# Redesigning a nanobody against a HEAT repeat protein

The target is a HEAT repeat domain-containing protein from Bacteroidales, or possibly one domain of it.

Target sequence: MDNKINEIEKINLQNDEDLVLLENYISTLPLNKELLIALFNLLERYPNFNFGEPGRVIHLMERYENNIYAPLLFDSLKRKPTKYTLWMLNRYLNSIPEEEQKEGIDLLKEIVAKDSNPEIVDEAIFFLQDYL

Starting nanobody, numbered sequentially along the chain: QVQLQESGGGLVEAGGSLRLSCLGSGLLLNFLIVGWFRQAPGKEREFVASIAIGSGRTNYADSVKGRFTISRDNAKNTVYLQMSSLKPEDTAVYYCAGLLVDADNVWGQGTQVTVSS

In silico complex, binder last:
Amino acid sequence: MDNKINEIEKINLQNDEDLVLLENYISTLPLNKELLIALFNLLERYPNFNFGEPGRVIHLMERYENNIYAPLLFDSLKRKPTKYTLWMLNRYLNSIPEEEQKEGIDLLKEIVAKDSNPEIVDEAIFFLQDYL
Amino acid sequence: QVQLQESGGGLVEAGGSLRLSCLGSGLLLNFLIVGWFRQAPGKEREFVASIAIGSGRTNYADSVKGRFTISRDNAKNTVYLQMSSLKPEDTAVYYCAGLLVDADNVWGQGTQVTVSS
């Protein structure tokens, strides 16, 4: 079962106890790219679930090297922005030089222009203010 | 399909020991992880211990480290919680629960542990 890292995205999160078990389980796994992909897919499947502030799942995802983390974060945001992945984008942009921020800022602008969920648009506008 | 059933609860004196069992009605290997939670009267349910079924790696709440040991026997489809040096504050209903893929997660019905002073 530990060889089925990509199946983590298929776990049904119903309550905080499920999150505790998930957090404990992923703490036993190697930090490979497949785990990160699965965790982004899980965030997209549960856009309104409370993972914390930001919590152990988000902190684990942010431990990956930027050359692995950033492309997957951007892909996730292009598929389905969430409040957590928007917050993660803002944290990423704050960690890199201003001259490297354009792609992320453009993605925020694209989300504001195109996303049909007003809560997502409002969140993207909130973060975009830091870069205008 | 897999269900979990707790057993082994009861009344024990402080300082004593008790072993809880969590029996799966199907293959334990279908779970990613199984854990124990407990709920004392008037309190929220809290995490006690967990074991990743494939690897056997464990986690413990700080309040039970060094006193409780979680283990599994995949051949018997059972997870155990060995409780030692029991204290009155360990009094609770103990539940086992497990994470599955592509199914609702599973909770047992609970077993009462009462630790008398």

All structures and effects on binding described here are computed, and none has been tested by experiment.

## Asp102Tyr

The binder's Asp102, in CDR3, rests against the target's Lys10, and their backbones share a hydrogen bond. Replacing it with tyrosine has a neutral predicted effect, so the starting nanobody remains the incumbent, the best design so far. Tyrosine contacts the target's Glu7 and Lys10, but the backbone bond disappears and the binder's Val101 loses touch with Lys10. The gains and losses probably cancel.

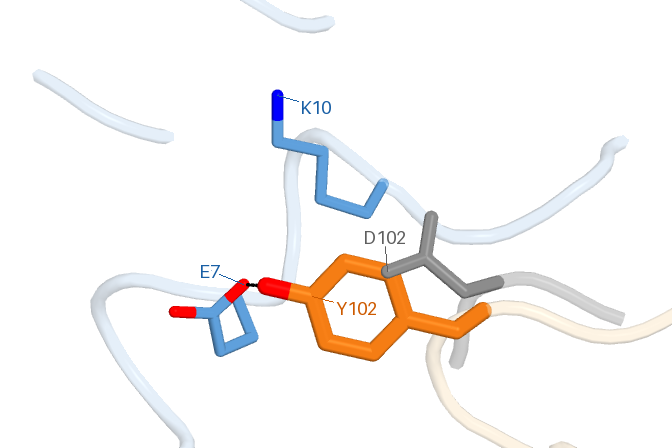
Asp102Tyr beside the target's Glu7 and Lys10, with the old side chain gray, the new one orange and target residues blue. Each close-up shows one of several predicted models, with close polar atoms joined by dashes; the description keeps to bonds found in a majority of the models.

## Asn105Phe

Asn105, also in CDR3, hydrogen-bonds to the target's Asp18 and Asn12 backbone. With phenylalanine here, the design is expected to bind about as well as the incumbent, which stays.

The ring gives up both bonds and lies against the target's Ile11, Asn12, Leu13, Asp18 and Leu21. The binder's Ala103 and Trp107 gain contacts while its Ala52 and Leu99 lose some, suggesting an even trade.

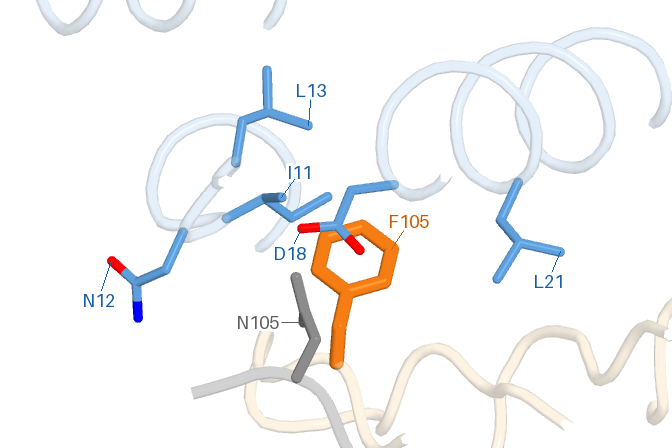
Asn105Phe with the target's Ile11, Asn12, Leu13, Asp18 and Leu21.

## Gly98Leu and Ala103Asn

In CDR3, Gly98 grazes the target's Leu21, and the backbone of Ala103 hydrogen-bonds to the target's Asn12. Enlarging both is computed to be strongly unfavorable, and the pair is dropped. The complex cannot be modeled reliably, so the new contacts are unknown. Either side chain might crowd the interface or distort the loop.

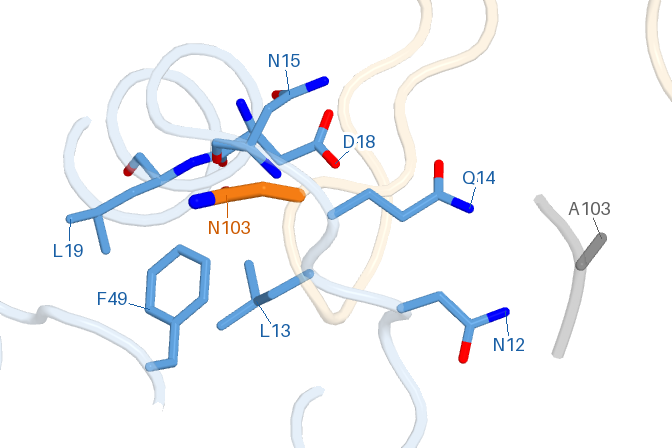
Ala103Asn laid onto the earlier design's pose, near the target's Asn12, Leu13, Gln14, Asn15 and Asp18.

## Leu32Ile

Leu32, in CDR1, sits against the target's Ile11 and Tyr25. Isoleucine makes no appreciable difference to predicted binding, and leucine stays. The same contacts persist, so this hydrophobic patch seems to accept either shape.

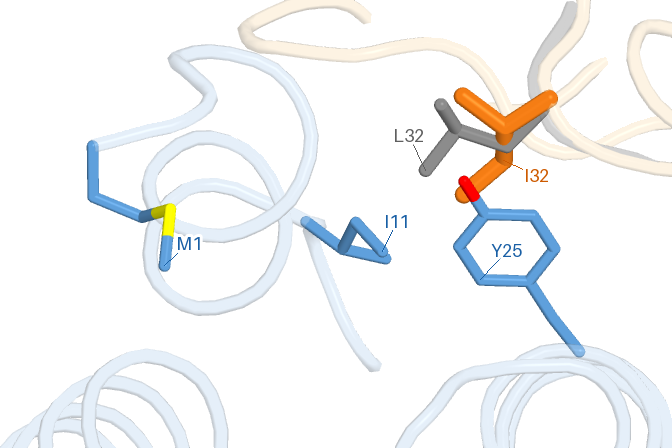
Leu32Ile with the target's Met1, Ile11 and Tyr25.

## Leu29Glu

Leu29, in CDR1, has no consistent contact with the target. The glutamate design is expected to be a stronger binder and becomes the incumbent. Glu29 finds no lasting partner either, so the contacts do not explain the gain.

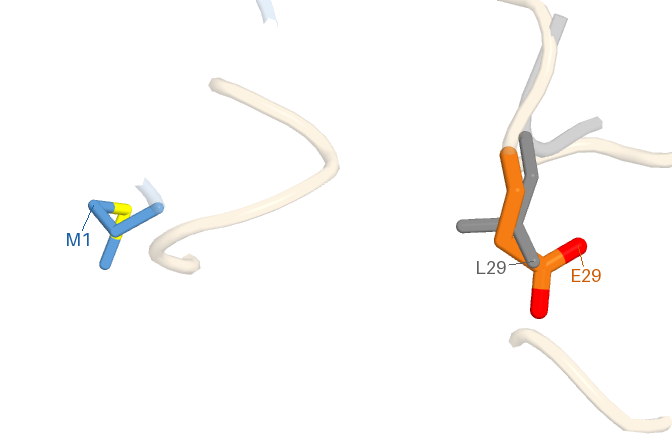
Leu29Glu and the target's Met1.

## Leu100Phe

Leu100, in CDR3, only brushes the target's Ile11. The predicted effect of phenylalanine is neutral, and the incumbent stands. The ring is just as marginal a contact, apparently adding little. Meanwhile, the binder's Asp102 fits less closely against Lys10, and its Asn105 loses the bond to the Asn12 backbone.

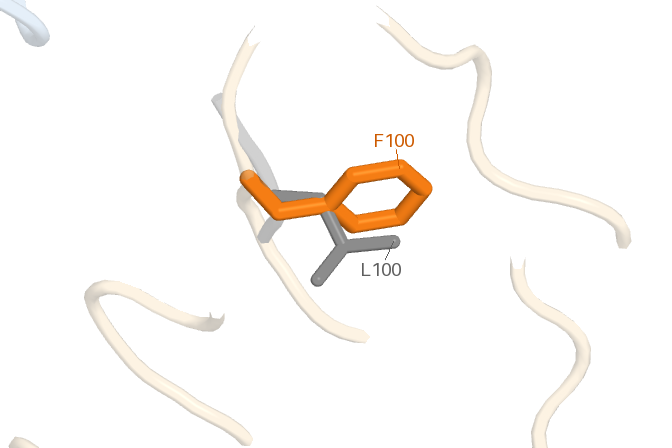
Leu100Phe, with no target residue near enough to draw.

## Gly54Asp and Arg57Asn

Both replacements are in CDR2, where Gly54 has no regular partner and Arg57 leans on the target's Thr28. Together they are computed to be favorable, and both join Glu29 in the new incumbent.

Asp54 hydrogen-bonds to the target's Tyr25, while Asn57 keeps the Thr28 contact and adds a hydrogen bond to it. Short polar side chains plausibly suit these two hydroxyl-bearing residues, though neither replacement can be credited alone.

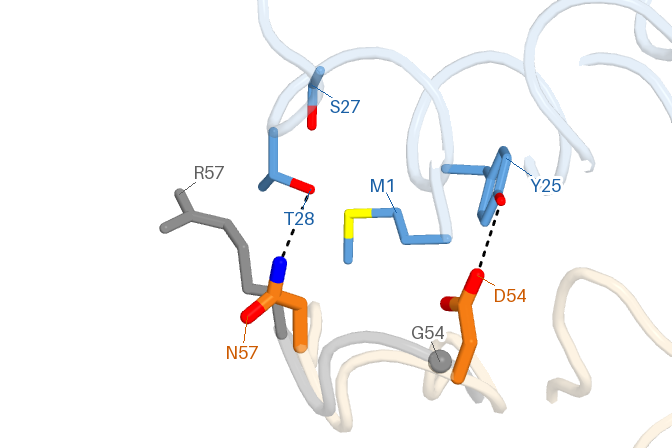
Gly54Asp and Arg57Asn with the target's Met1, Tyr25, Ser27 and Thr28.

## Ser55Thr

Ser55, in CDR2, makes no sustained contact with the target. Threonine leaves predicted binding essentially unchanged and is not kept. It also lacks a partner, so its extra methyl group probably has nothing to rest on.

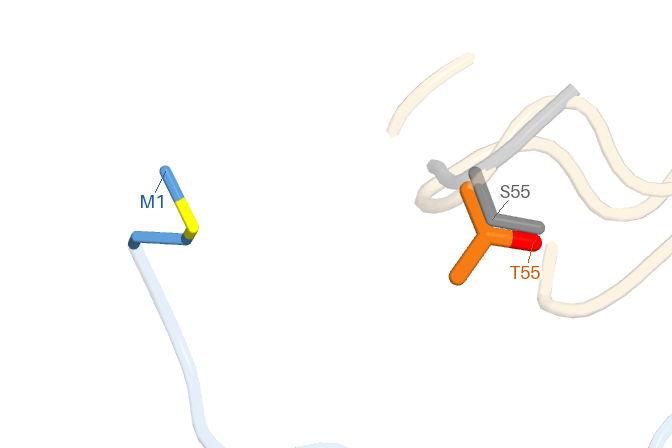
Ser55Thr and the target's Met1.

## Ile53Leu

Ile53 is another CDR2 residue without a consistent target contact. Leucine is computed to be neutral, so isoleucine stays. The new side chain does not engage the target either, which likely makes the exact shape unimportant.

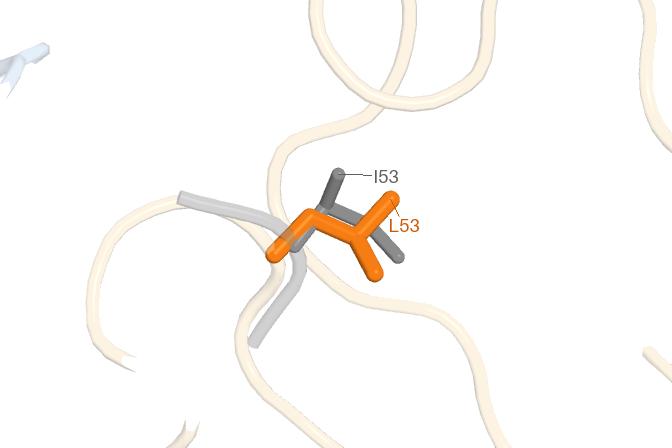
Ile53Leu, with no target residue within drawing range.

## Asp102Asn

In the incumbent, Asp102 holds the target's Lys10 through a backbone-to-backbone hydrogen bond. The asparagine design is expected to be a comparable binder and is set aside.

Asn102 keeps that bond and nestles against Lys10, while the binder's Asn57 loses its bond to Thr28. Since both tyrosine and asparagine are tolerated, a negative charge here appears dispensable despite the nearby lysine.

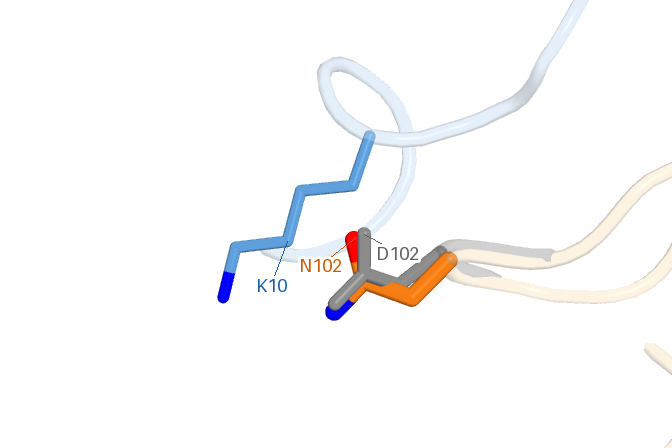
Asp102Asn beside the target's Lys10.

## Gly35Pro and Asn105Ser

Gly35, in CDR1, lightly touches the target's Leu21, while Asn105 bonds to its Asp18 and Asn12 backbone. The predicted effect of replacing both is strongly negative, and the incumbent is retained.

No trustworthy model of the complex emerges. Proline restricts the backbone and removes its amide hydrogen, so it may disturb the nanobody's fold, but a contribution from serine cannot be excluded.

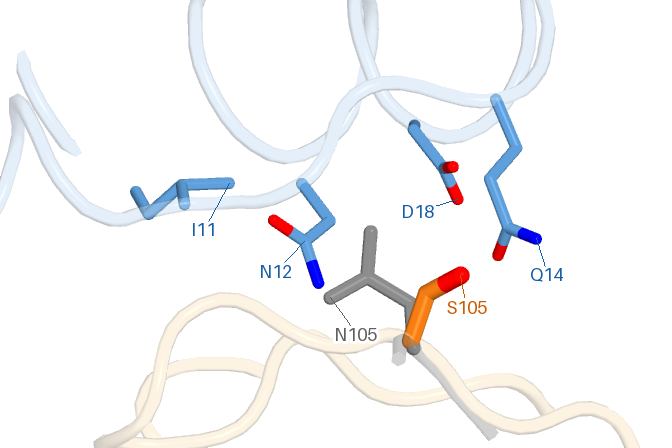
Asn105Ser laid onto the earlier design's pose, with the target's Ile11, Asn12, Gln14 and Asp18.

## Asn105Thr

This design changes only Asn105, the partner of the target's Asp18 and Asn12 backbone, to threonine. It is expected to be a stronger binder and takes over as the incumbent.

Thr105 keeps just the hydrogen bond to Asp18. Elsewhere, the binder's Arg45 loses contact with Glu17, its Leu99 loses contact with Asp18, and its Asn57 no longer bonds to Thr28. These losses do not explain an improvement. Perhaps the branched side chain steadies CDR3 while offering a hydroxyl to the carboxylate.

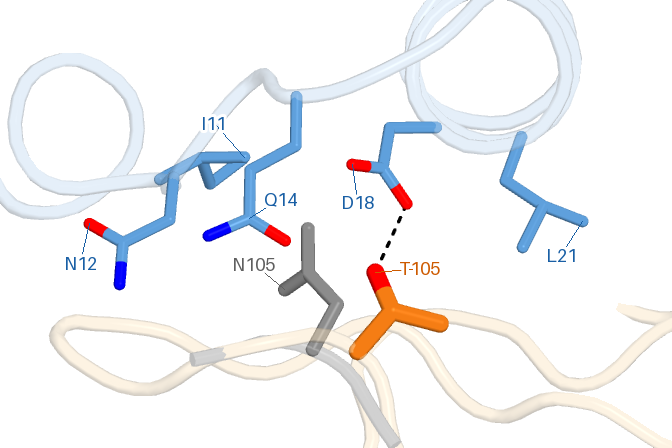
Asn105Thr with the target's Ile11, Asn12, Gln14, Asp18 and Leu21.

## Phe31Tyr

Phe31, in CDR1, skims the target's Lys4. Tyrosine is computed to be neither favorable nor unfavorable and is not adopted. The contact remains faint, and the added hydroxyl seems to find no partner.

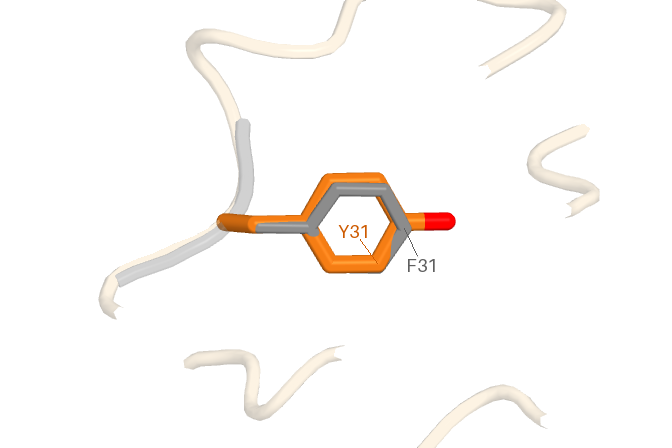
Phe31Tyr, with no target residue close enough to show.

## Glu29Leu

Glu29 now makes glancing contact with the target's Lys4, and this replacement restores the original leucine. The predicted effect is neutral, so glutamate stays. Leucine touches Lys4 just as lightly. The earlier benefit of glutamate may therefore depend on the surrounding sequence, or be less robust than it first appeared.

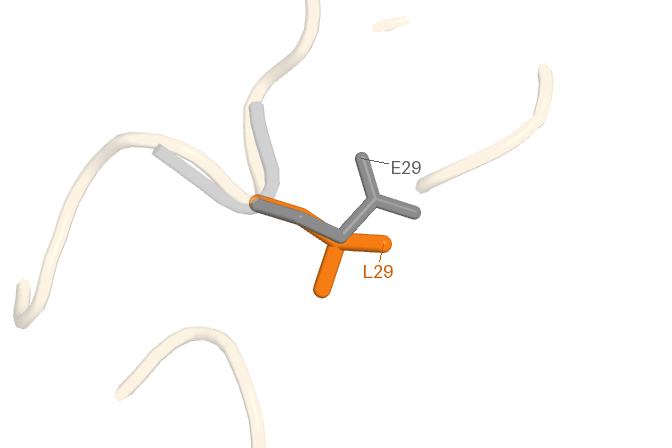
Glu29Leu, with no target residue near enough to include.

## Leu32Ser and Leu100Trp

Leu32 in CDR1 now contacts the target's Lys4, Ile11 and Tyr25, while Leu100 in CDR3 just reaches Ile11. With serine and tryptophan in their places, the design is expected to be a weaker binder, and neither is kept.

Ser32 retains only Tyr25, Trp100 has no stable contact, and the binder's Ala52 loses touch with Tyr25. Lost hydrophobic coverage at position 32 is a likely cause, consistent with isoleucine being tolerated there, but tryptophan may share responsibility.

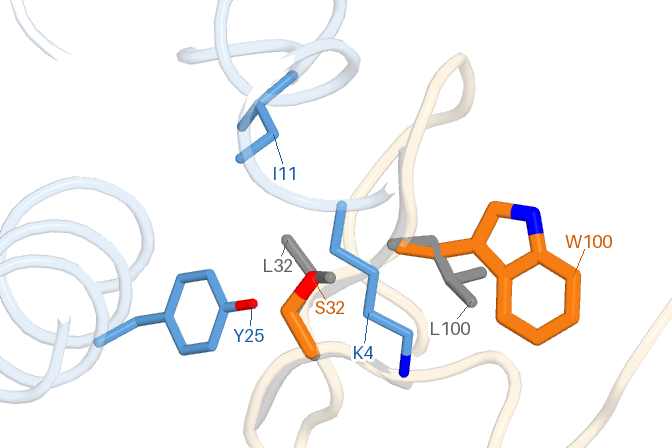
Leu32Ser and Leu100Trp with the target's Lys4, Ile11 and Tyr25.

## The final design

The best design carries Leu29Glu, Gly54Asp, Arg57Asn and Asn105Thr. It is expected to be a much stronger binder than the starting nanobody, and its interface is modeled with confidence.

Final sequence: QVQLQESGGGLVEAGGSLRLSCLGSGLLENFLIVGWFRQAPGKEREFVASIAIDSGNTNYADSVKGRFTISRDNAKNTVYLQMSSLKPEDTAVYYCAGLLVDADTVWGQGTQVTVSS

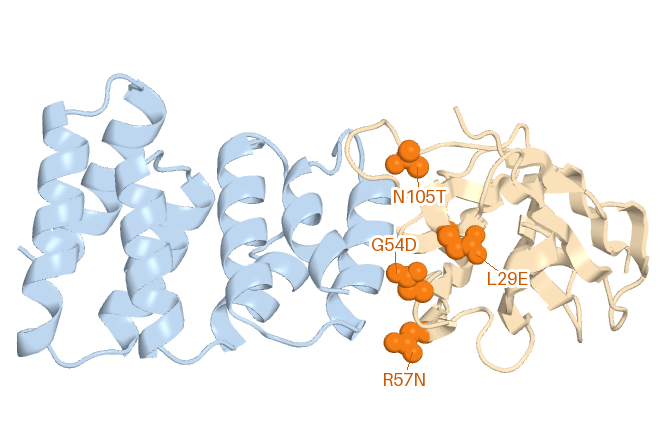
The final complex, with the target pale blue, the binder pale orange and side chains that differ from the start as orange spheres.

## What this target wants from a binder

The predictions favor hydrophobic side chains over the target's largely helical surface. The binder's Leu32, Ile33 and Leu99 together cover Ile11, Leu21, Leu22 and Tyr25, and its Ala52 also meets Tyr25. Framework residues Phe37, Phe47 and Trp107 extend the interface across Glu17, Val20 and Leu21. Of these positions only 32 is varied, and it accepts leucine or isoleucine.

Polar partners surround that patch. In the final model, the binder's Ser50 hydrogen-bonds to Asn24, Asp104 to Asn12 and Gln14, and Thr105 to Asp18. The backbones of binder residues 102 and 103 bond to Lys10 and Asn12, and Arg45, despite its earlier lost contact, forms a salt bridge with Glu17.

Among the replacements, the predictions favor threonine at 105 and the short polar pair Asp54 and Asn57, although that pair's hydrogen bonds do not persist in the final model. Support for Glu29 is less certain, and the changes tried singly at 31, 53, 55, 100 and 102 offer no predicted gain.

The combinations to avoid are Gly98Leu with Ala103Asn, Gly35Pro with Asn105Ser, and Leu32Ser with Leu100Trp. Although no member of these pairs is tested alone, the cautious reading of the predictions is to keep the glycines near the target's Leu21 and a hydrophobic side chain at binder position 32.